Interviewer: The target is the flagellar biosynthesis protein FlgN: MMPSTATQLENVIDNGIDGASRLLACLGRERAALETQDATQLLELAGEKQACLDELEKLEAQRTDLLQQRKLGNDDAGMQRLLDGTRSAANWQRYLDLAARCQAENQTNGAIIRLRHQQISAALAVISGERQSTYGPSGDRPAAQSRALAQA

The starting minibinder is: MSSSSSSRIAKAILSILKKKGFSKKEIRKFLKKLRKPLKKSFKKLKKTIKKEFKKQKAKGNKIIIQFLLAILLFFQIAQNIYFEFRYELFKSR

Predicted starting complex, target first:
Amino acid sequence: MMPSTATQLENVIDNGIDGASRLLACLGRERAALETQDATQLLELAGEKQACLDELEKLEAQRTDLLQQRKLGNDDAGMQRLLDGTRSAANWQRYLDLAARCQAENQTNGAIIRLRHQQISAALAVISGERQSTYGPSGDRPAAQSRALAQA
Amino acid sequence: MSSSSSSRIAKAILSILKKKGFSKKEIRKFLKKLRKPLKKSFKKLKKTIKKEFKKQKAKGNKIIIQFLLAILLFFQIAQNIYFEFRYELFKSR
């Protein structure tokens, strides 16, 4: 027995709220791992983050199928028609708010990731590049490069 | 720094694709086709990096550990841009 379109939409939106909430928590843990430079945690969180994104994309495909079954466009007008006569409008707005929060957190984490990458790359370049170009064949190393590495 | 946001990069990529004549539907279809190969390749790379982190940490090779962290962060930048790109596609529904 197939659930009604309204029941299917309610389930997609409820699962979307749960999935976006999990992604938001994952992004918070990602930020904490970036601040401590915990490489093992960052590797595990990258996998968890991808799994959250995959689940949300699956739910997005299900929502798109419901619109297509009703011959509605995938836009605000189509969603309003799909929500008509349902109690799901408030939860749809909750989902949109959670998705926007996830995007804002992702932007913040992205800035941190880029900064850390730049810091480490600069420190590595000083050790490998400037030692070769600054000194002749003897190759001995300045203490200043050691300080740069310690800061990374 | 002029390009500090993944959102700006994602919007620029989307704008270029639309200017080249790709529809949002075609872009979504292409991303679906790439999902499995990219996921498989990323999982293999993560496994390799994790193994090497453990090895080099046990050896105390701080420089090599920093290099591996730079590689990891580079792939996190790519994942970060991927998220922004998908969000821009969703937002423009």

Where do they meet?

Designer: The binder's second and third helices lie along a mostly helical site, including the target's Leu43 to Glu57 and Gln103 to Leu124. Every structure and binding outcome here is computed, and none is measured. Each variant changes the parent, the best binder so far.

Interviewer: What comes of S5I, Q66L, F74L and E84D together?

Designer: The prediction hardly moves. On the third helix, Leu66 and Leu74 sit closer to the target, but the shorter Asp84 keeps a hydrogen bond to the target's Asn106 while losing one to Gln103. Ile5, on the first helix, finds no steady partner. The parent stays.

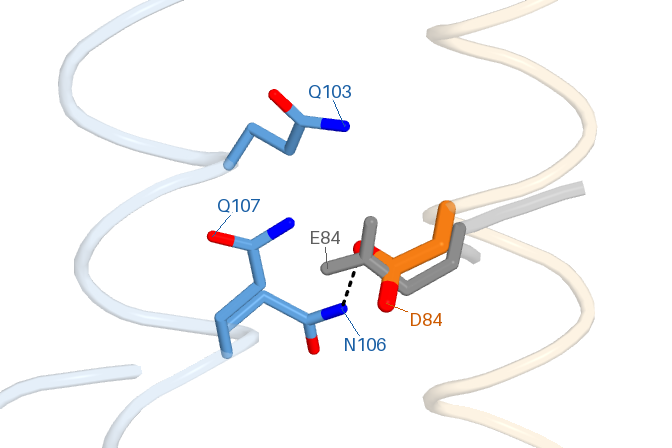
E84D beside Gln103, Asn106 and Gln107, with the old side chain gray, the new one orange and target residues blue. The close-ups each come from a single predicted structure, whose polar contacts are dashed; the text goes by what most predictions agree on, which may be fewer bonds.

Interviewer: And K46E, on the second helix?

Designer: A predicted loss, so it is dropped. Lysine rests against the target's Leu43, whereas glutamate hydrogen-bonds to the Gly47 backbone. The binder's Lys50 also loses its salt bridge to the target's Glu44, so added negative charge may suit this area poorly.

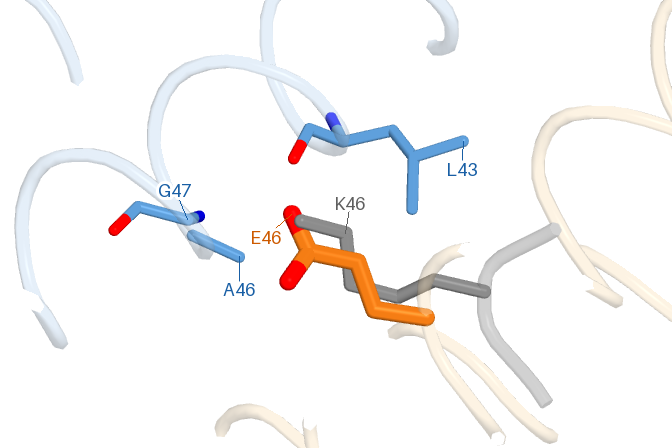
K46E near the target's Leu43, Ala46 and Gly47.

Interviewer: What about S5I with N80D?

Designer: The predicted loss is large, with no reliable binding arrangement. The parent's Asn80, on the third helix, hydrogen-bonds to both the side chain and backbone of the target's Asn106. Aspartate adds charge and lacks a side-chain donor. Since S5I was tolerated earlier, I suspect N80D, though it isn't isolated.

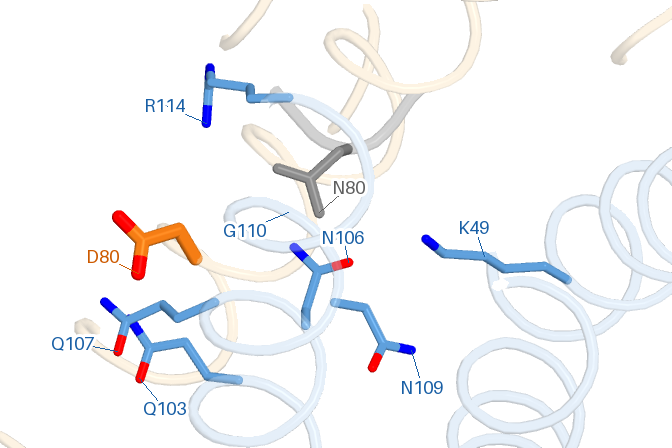
N80D laid onto the parent's pose, near the target's Gln103, Asn106 and Gly110.

Interviewer: S7T and L73K?

Designer: This pair brings a large predicted loss and cannot be placed confidently. Ser7 only grazes the target, while Leu73, on the third helix, nestles against its Ile113, Arg116 and His117. Burying a positive charge beside an arginine could be costly, but either change may contribute.

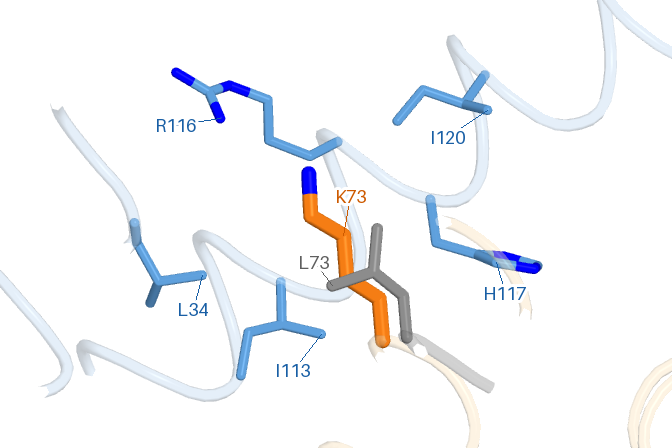
L73K among the target's Ile113, Arg116 and His117.

Interviewer: How do Q66W and Q79L fare, both on the third helix?

Designer: They give a predicted loss. Tryptophan covers the target's Ala123, Leu124 and Ile127, but Leu79 cannot make glutamine's hydrogen bonds to Gln50 and the Ala46 backbone. The lost polar contacts may outweigh the added nonpolar ones. Neither change is kept.

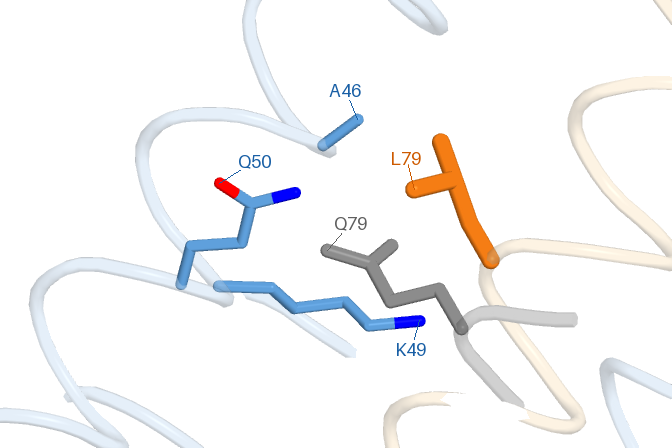
Q79L beside the target's Ala46, Lys49 and Gln50.

Interviewer: F74T, on the same helix?

Designer: That is a predicted gain, and it becomes the parent. Phenylalanine only brushes the target's His117, whereas threonine hydrogen-bonds to it. A small polar partner apparently suits this histidine better than a loosely placed ring.

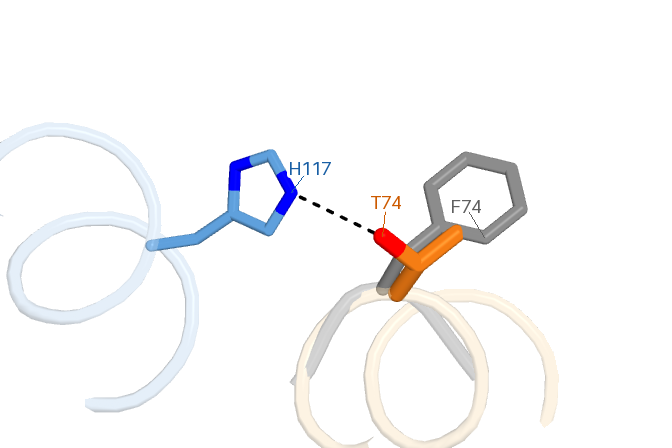
F74T next to the target's His117.

Interviewer: Then T74N with F83S?

Designer: A large predicted loss, with no trustworthy pose, so both are discarded. The parent's Phe83, on the third helix, fits among the target's Leu23, Leu53, Cys102, Gln103 and Asn106. Serine would leave that space mostly empty, although replacing Thr74 may also hurt.

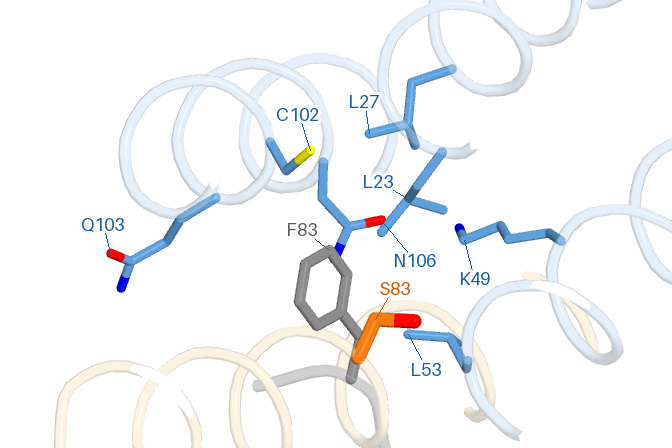
F83S amid the target's Leu23, Leu53, Cys102, Gln103 and Asn106.

Interviewer: What does E84S do next door?

Designer: It leaves the prediction about level, and Glu84 stays. Serine hydrogen-bonds to the target's Gln103 and Asn106 just as glutamate does, suggesting the charge is dispensable.

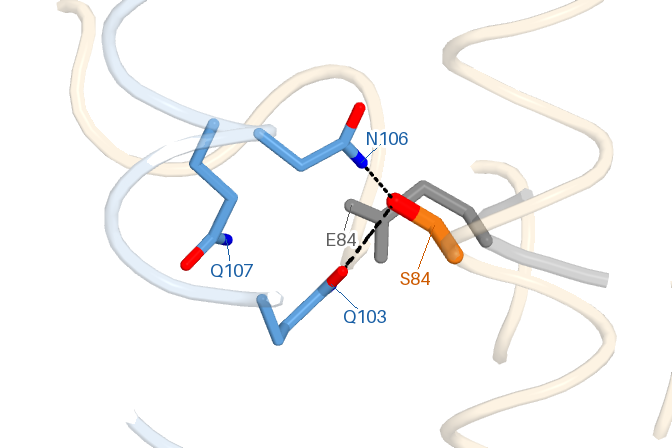
E84S facing the target's Gln103, Asn106 and Gln107.

Interviewer: R35K and Y87F?

Designer: No real predicted difference, so the parent stands. On the second helix, Lys35 forms salt bridges with the target's Asp54 and Glu57, where arginine just lay against Asp54. On the third, the ring at 87 keeps the target's Gln103 but trades Ala99 and Ala100 for Cys102.

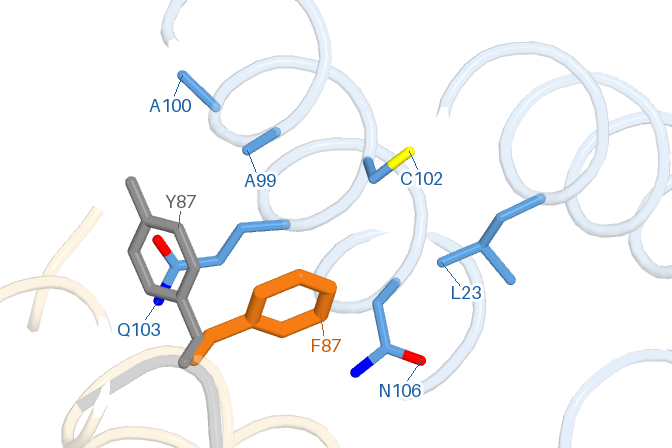
Y87F near the target's Ala99, Ala100, Cys102 and Gln103.

Interviewer: Q66E with F67M, early in the third helix?

Designer: The predicted result is much the same, and neither is adopted. Both new side chains lean on the target's Leu124, which the old ones only skim, yet this brings no clear benefit.

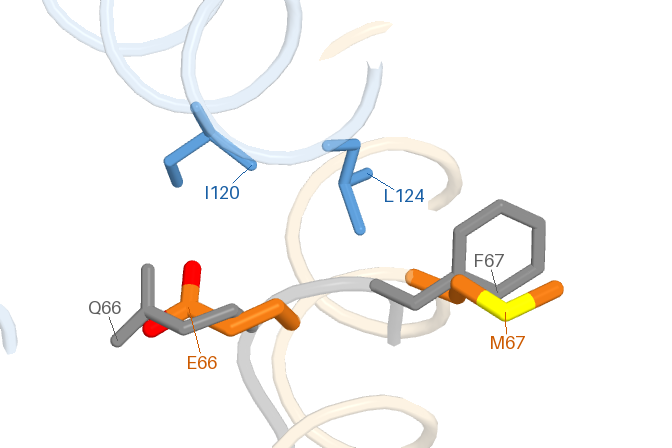
Q66E and F67M by the target's Ile120 and Leu124.

Interviewer: And F42Y with F67M?

Designer: Together they earn a predicted gain and carry forward. On the second helix, Tyr42 keeps phenylalanine's contacts with the target's Ala46 and Gly47 and adds a hydrogen bond to the Leu43 backbone. Met67 again meets the target's Leu124. The new hydroxyl is a plausible cause, but it never appears alone.

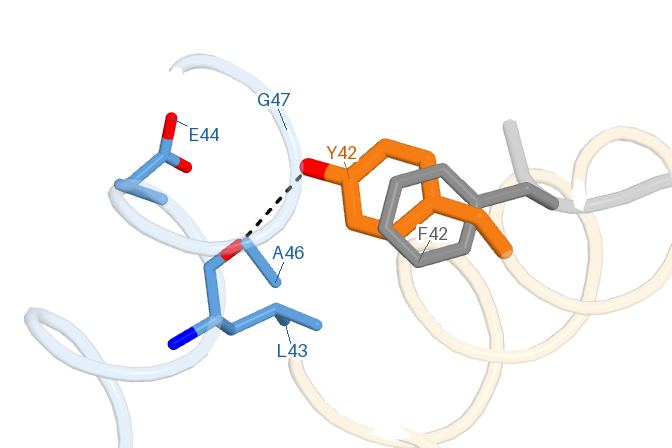
F42Y against the target's Leu43, Ala46 and Gly47.

Interviewer: Y82W, on the third helix?

Designer: The result is a predicted loss, so Tyr82 remains. It hydrogen-bonds to the target's Glu57, which tryptophan scarcely reaches, and the binder's Lys39 loses its salt bridge to the target's Asp54. The bulkier ring probably fits this acidic patch less well.

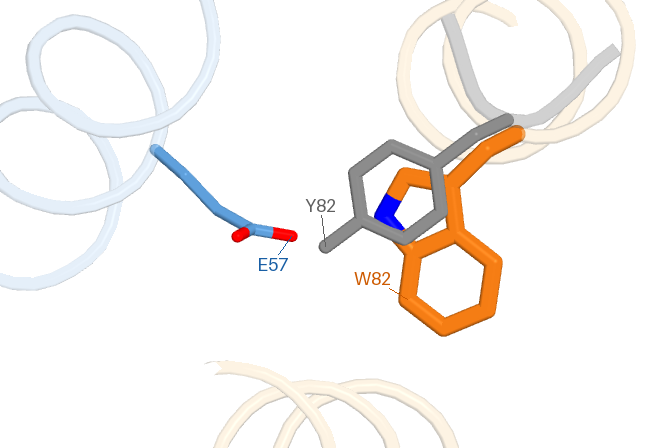
Y82W beside the target's Glu57.

Interviewer: What happens with L73F and Q76L?

Designer: There is a predicted gain, and both enter the parent. Phe73 keeps leucine's contacts with the target's Ile113, Arg116 and His117 and also reaches Leu34, Leu42 and Ile120. One turn along, Leu76 gives up a hydrogen bond to the target's Glu30 but stays against Ile113. The pair seems to fill a largely hydrophobic hollow better.

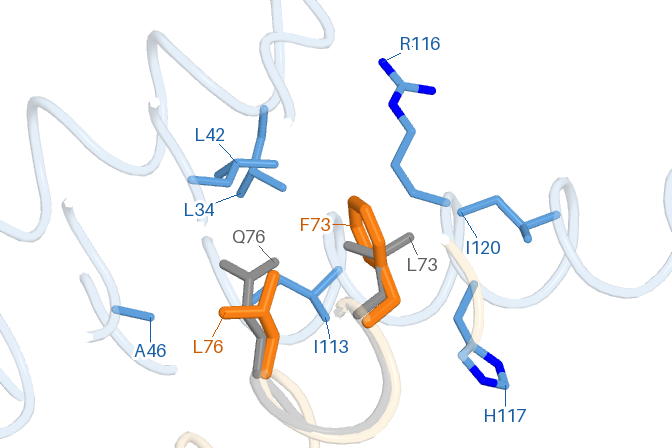
L73F and Q76L among the target's Leu34, Leu42, Ile113 and Ile120.

Interviewer: R86Q, late in the third helix?

Designer: It is neutral in the prediction and isn't kept. Arginine has a salt bridge to the target's Glu57 and a hydrogen bond to the Leu56 backbone. Glutamine bonds to the Leu53 backbone instead, which may compensate.

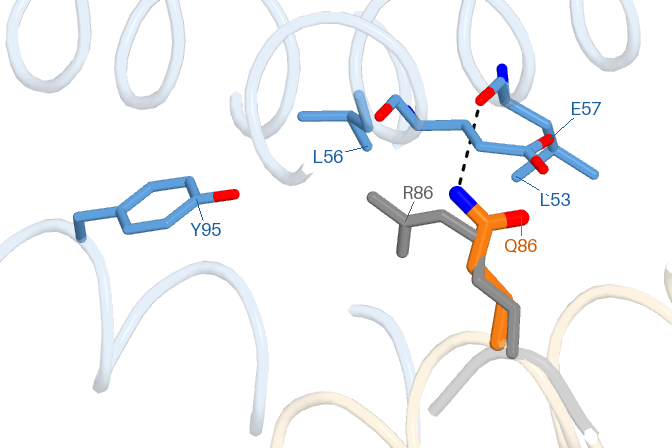
R86Q near the target's Leu53, Leu56 and Glu57.

Interviewer: R28Q with Q66L?

Designer: Predicted binding holds steady, and so does the parent. Position 28, on the second helix, has only glancing contact either way. Leu66 retains glutamine's contact with the target's Leu124 and adds Ala123.

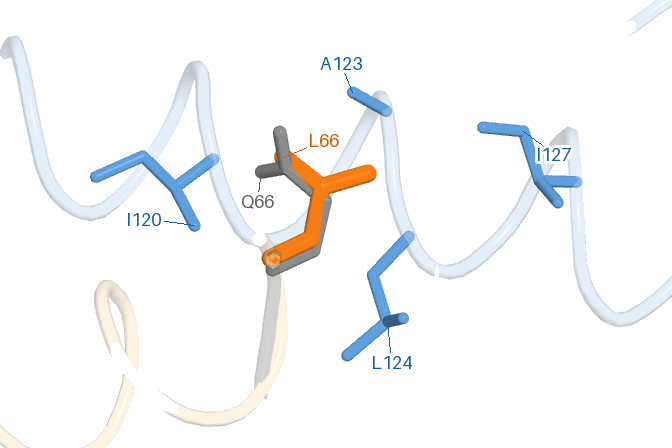
Q66L by the target's Ile120, Ala123 and Leu124.

Interviewer: And Q66L alone?

Designer: Again there is no appreciable predicted shift, so Gln66 stays. Leucine makes the same extra contact with the target's Ala123, apparently too little to matter by itself.

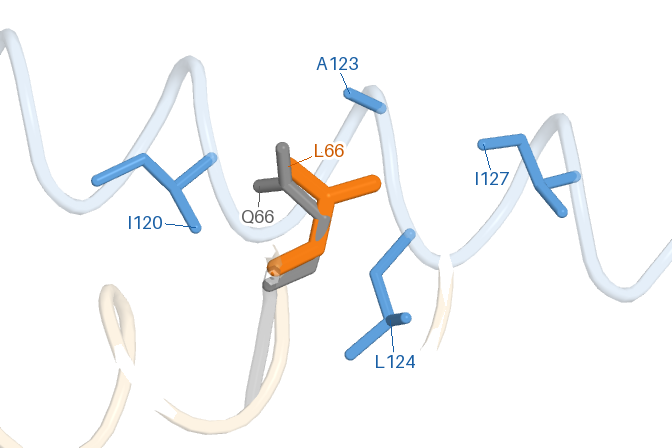
Q66L facing the target's Ala123, Leu124 and Ile127.

Interviewer: How about K32R, R35M, Q66L and R93S?

Designer: This set yields a predicted gain and becomes the parent. On the second helix, Arg32 forms a salt bridge with the target's Glu57, which lysine hardly reached. Met35 exchanges a salt bridge to the target's Asp54 for close contact with Leu53 and Asp54. At the binder's tail, Ser93 gives up a salt bridge to the target's Asp76 but removes a positive charge near Arg63. Leu66 sits as before and was neutral alone, so the others probably contribute, in unknown shares.

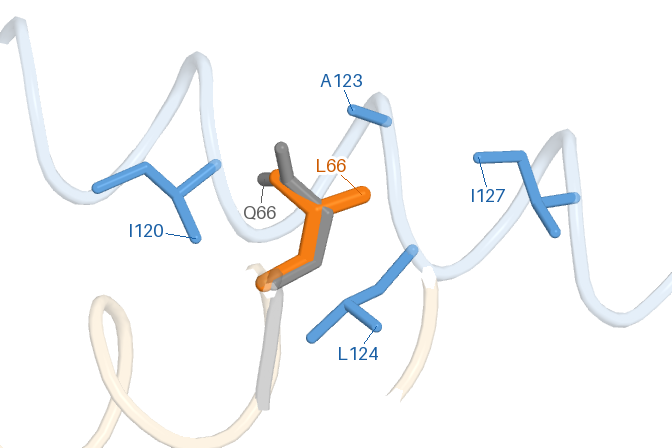
Q66L alongside the target's Ala123, Leu124 and Ile127.

Interviewer: Y87M and S93H?

Designer: They come out about even in the prediction and are set aside. Met87 keeps the target's Ala99 and Gln103 but loses Ala100. His93 only skims the target's loop at Asn74, which serine lay against.

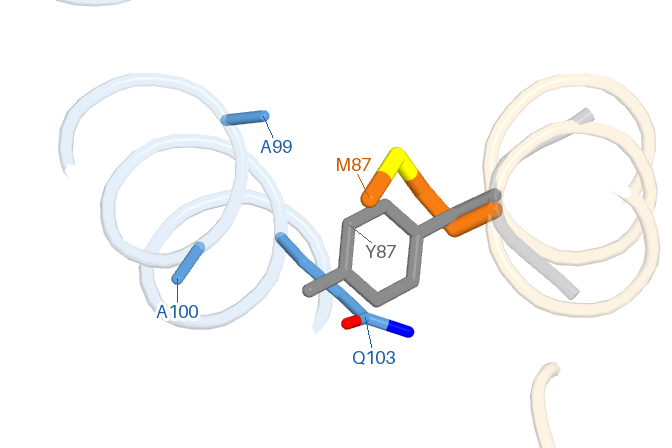
Y87M near the target's Ala99, Ala100 and Gln103.

Interviewer: Which design is best overall?

Designer: The one with K32R, R35M, F42Y, Q66L, F67M, L73F, F74T, Q76L and R93S. It shows a large predicted gain over the start, with a confidently modelled interface.

Its sequence is: MSSSSSSRIAKAILSILKKKGFSKKEIRKFLRKLMKPLKKSYKKLKKTIKKEFKKQKAKGNKIIILMLLAILFTFLIAQNIYFEFRYELFKSS

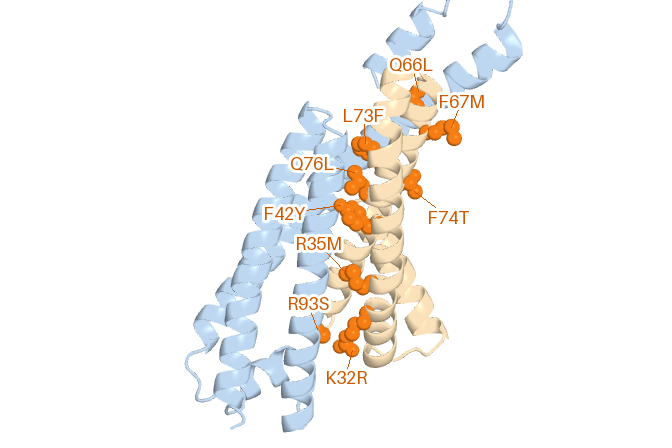
The final complex, with the target pale blue, the binder pale orange and side chains that differ from the start as orange spheres.

Interviewer: So what does this target want?

Designer: The predictions favor a third helix with large hydrophobic side chains in two places: Phe73, supported by Leu76, around the target's Ile113, and Phe83 between its Leu23 and Leu53. They also favor well-placed hydrogen bonds, pairing binder with target as Thr74 with His117, Gln79 with Ala46, Asn80 with Asn106, and Tyr42 with Leu43. The target's acidic Asp54 and Glu57 are met by the binder's Arg32, Lys39 and Arg86, while binder positions 66, 84, 86 and 87 tolerate some variety.

In the binder, the predictions argue against glutamate at 46 and tryptophan at 82. Less certainly, because these came in pairs, they argue against lysine at 73, leucine at 79, aspartate at 80 and serine at 83.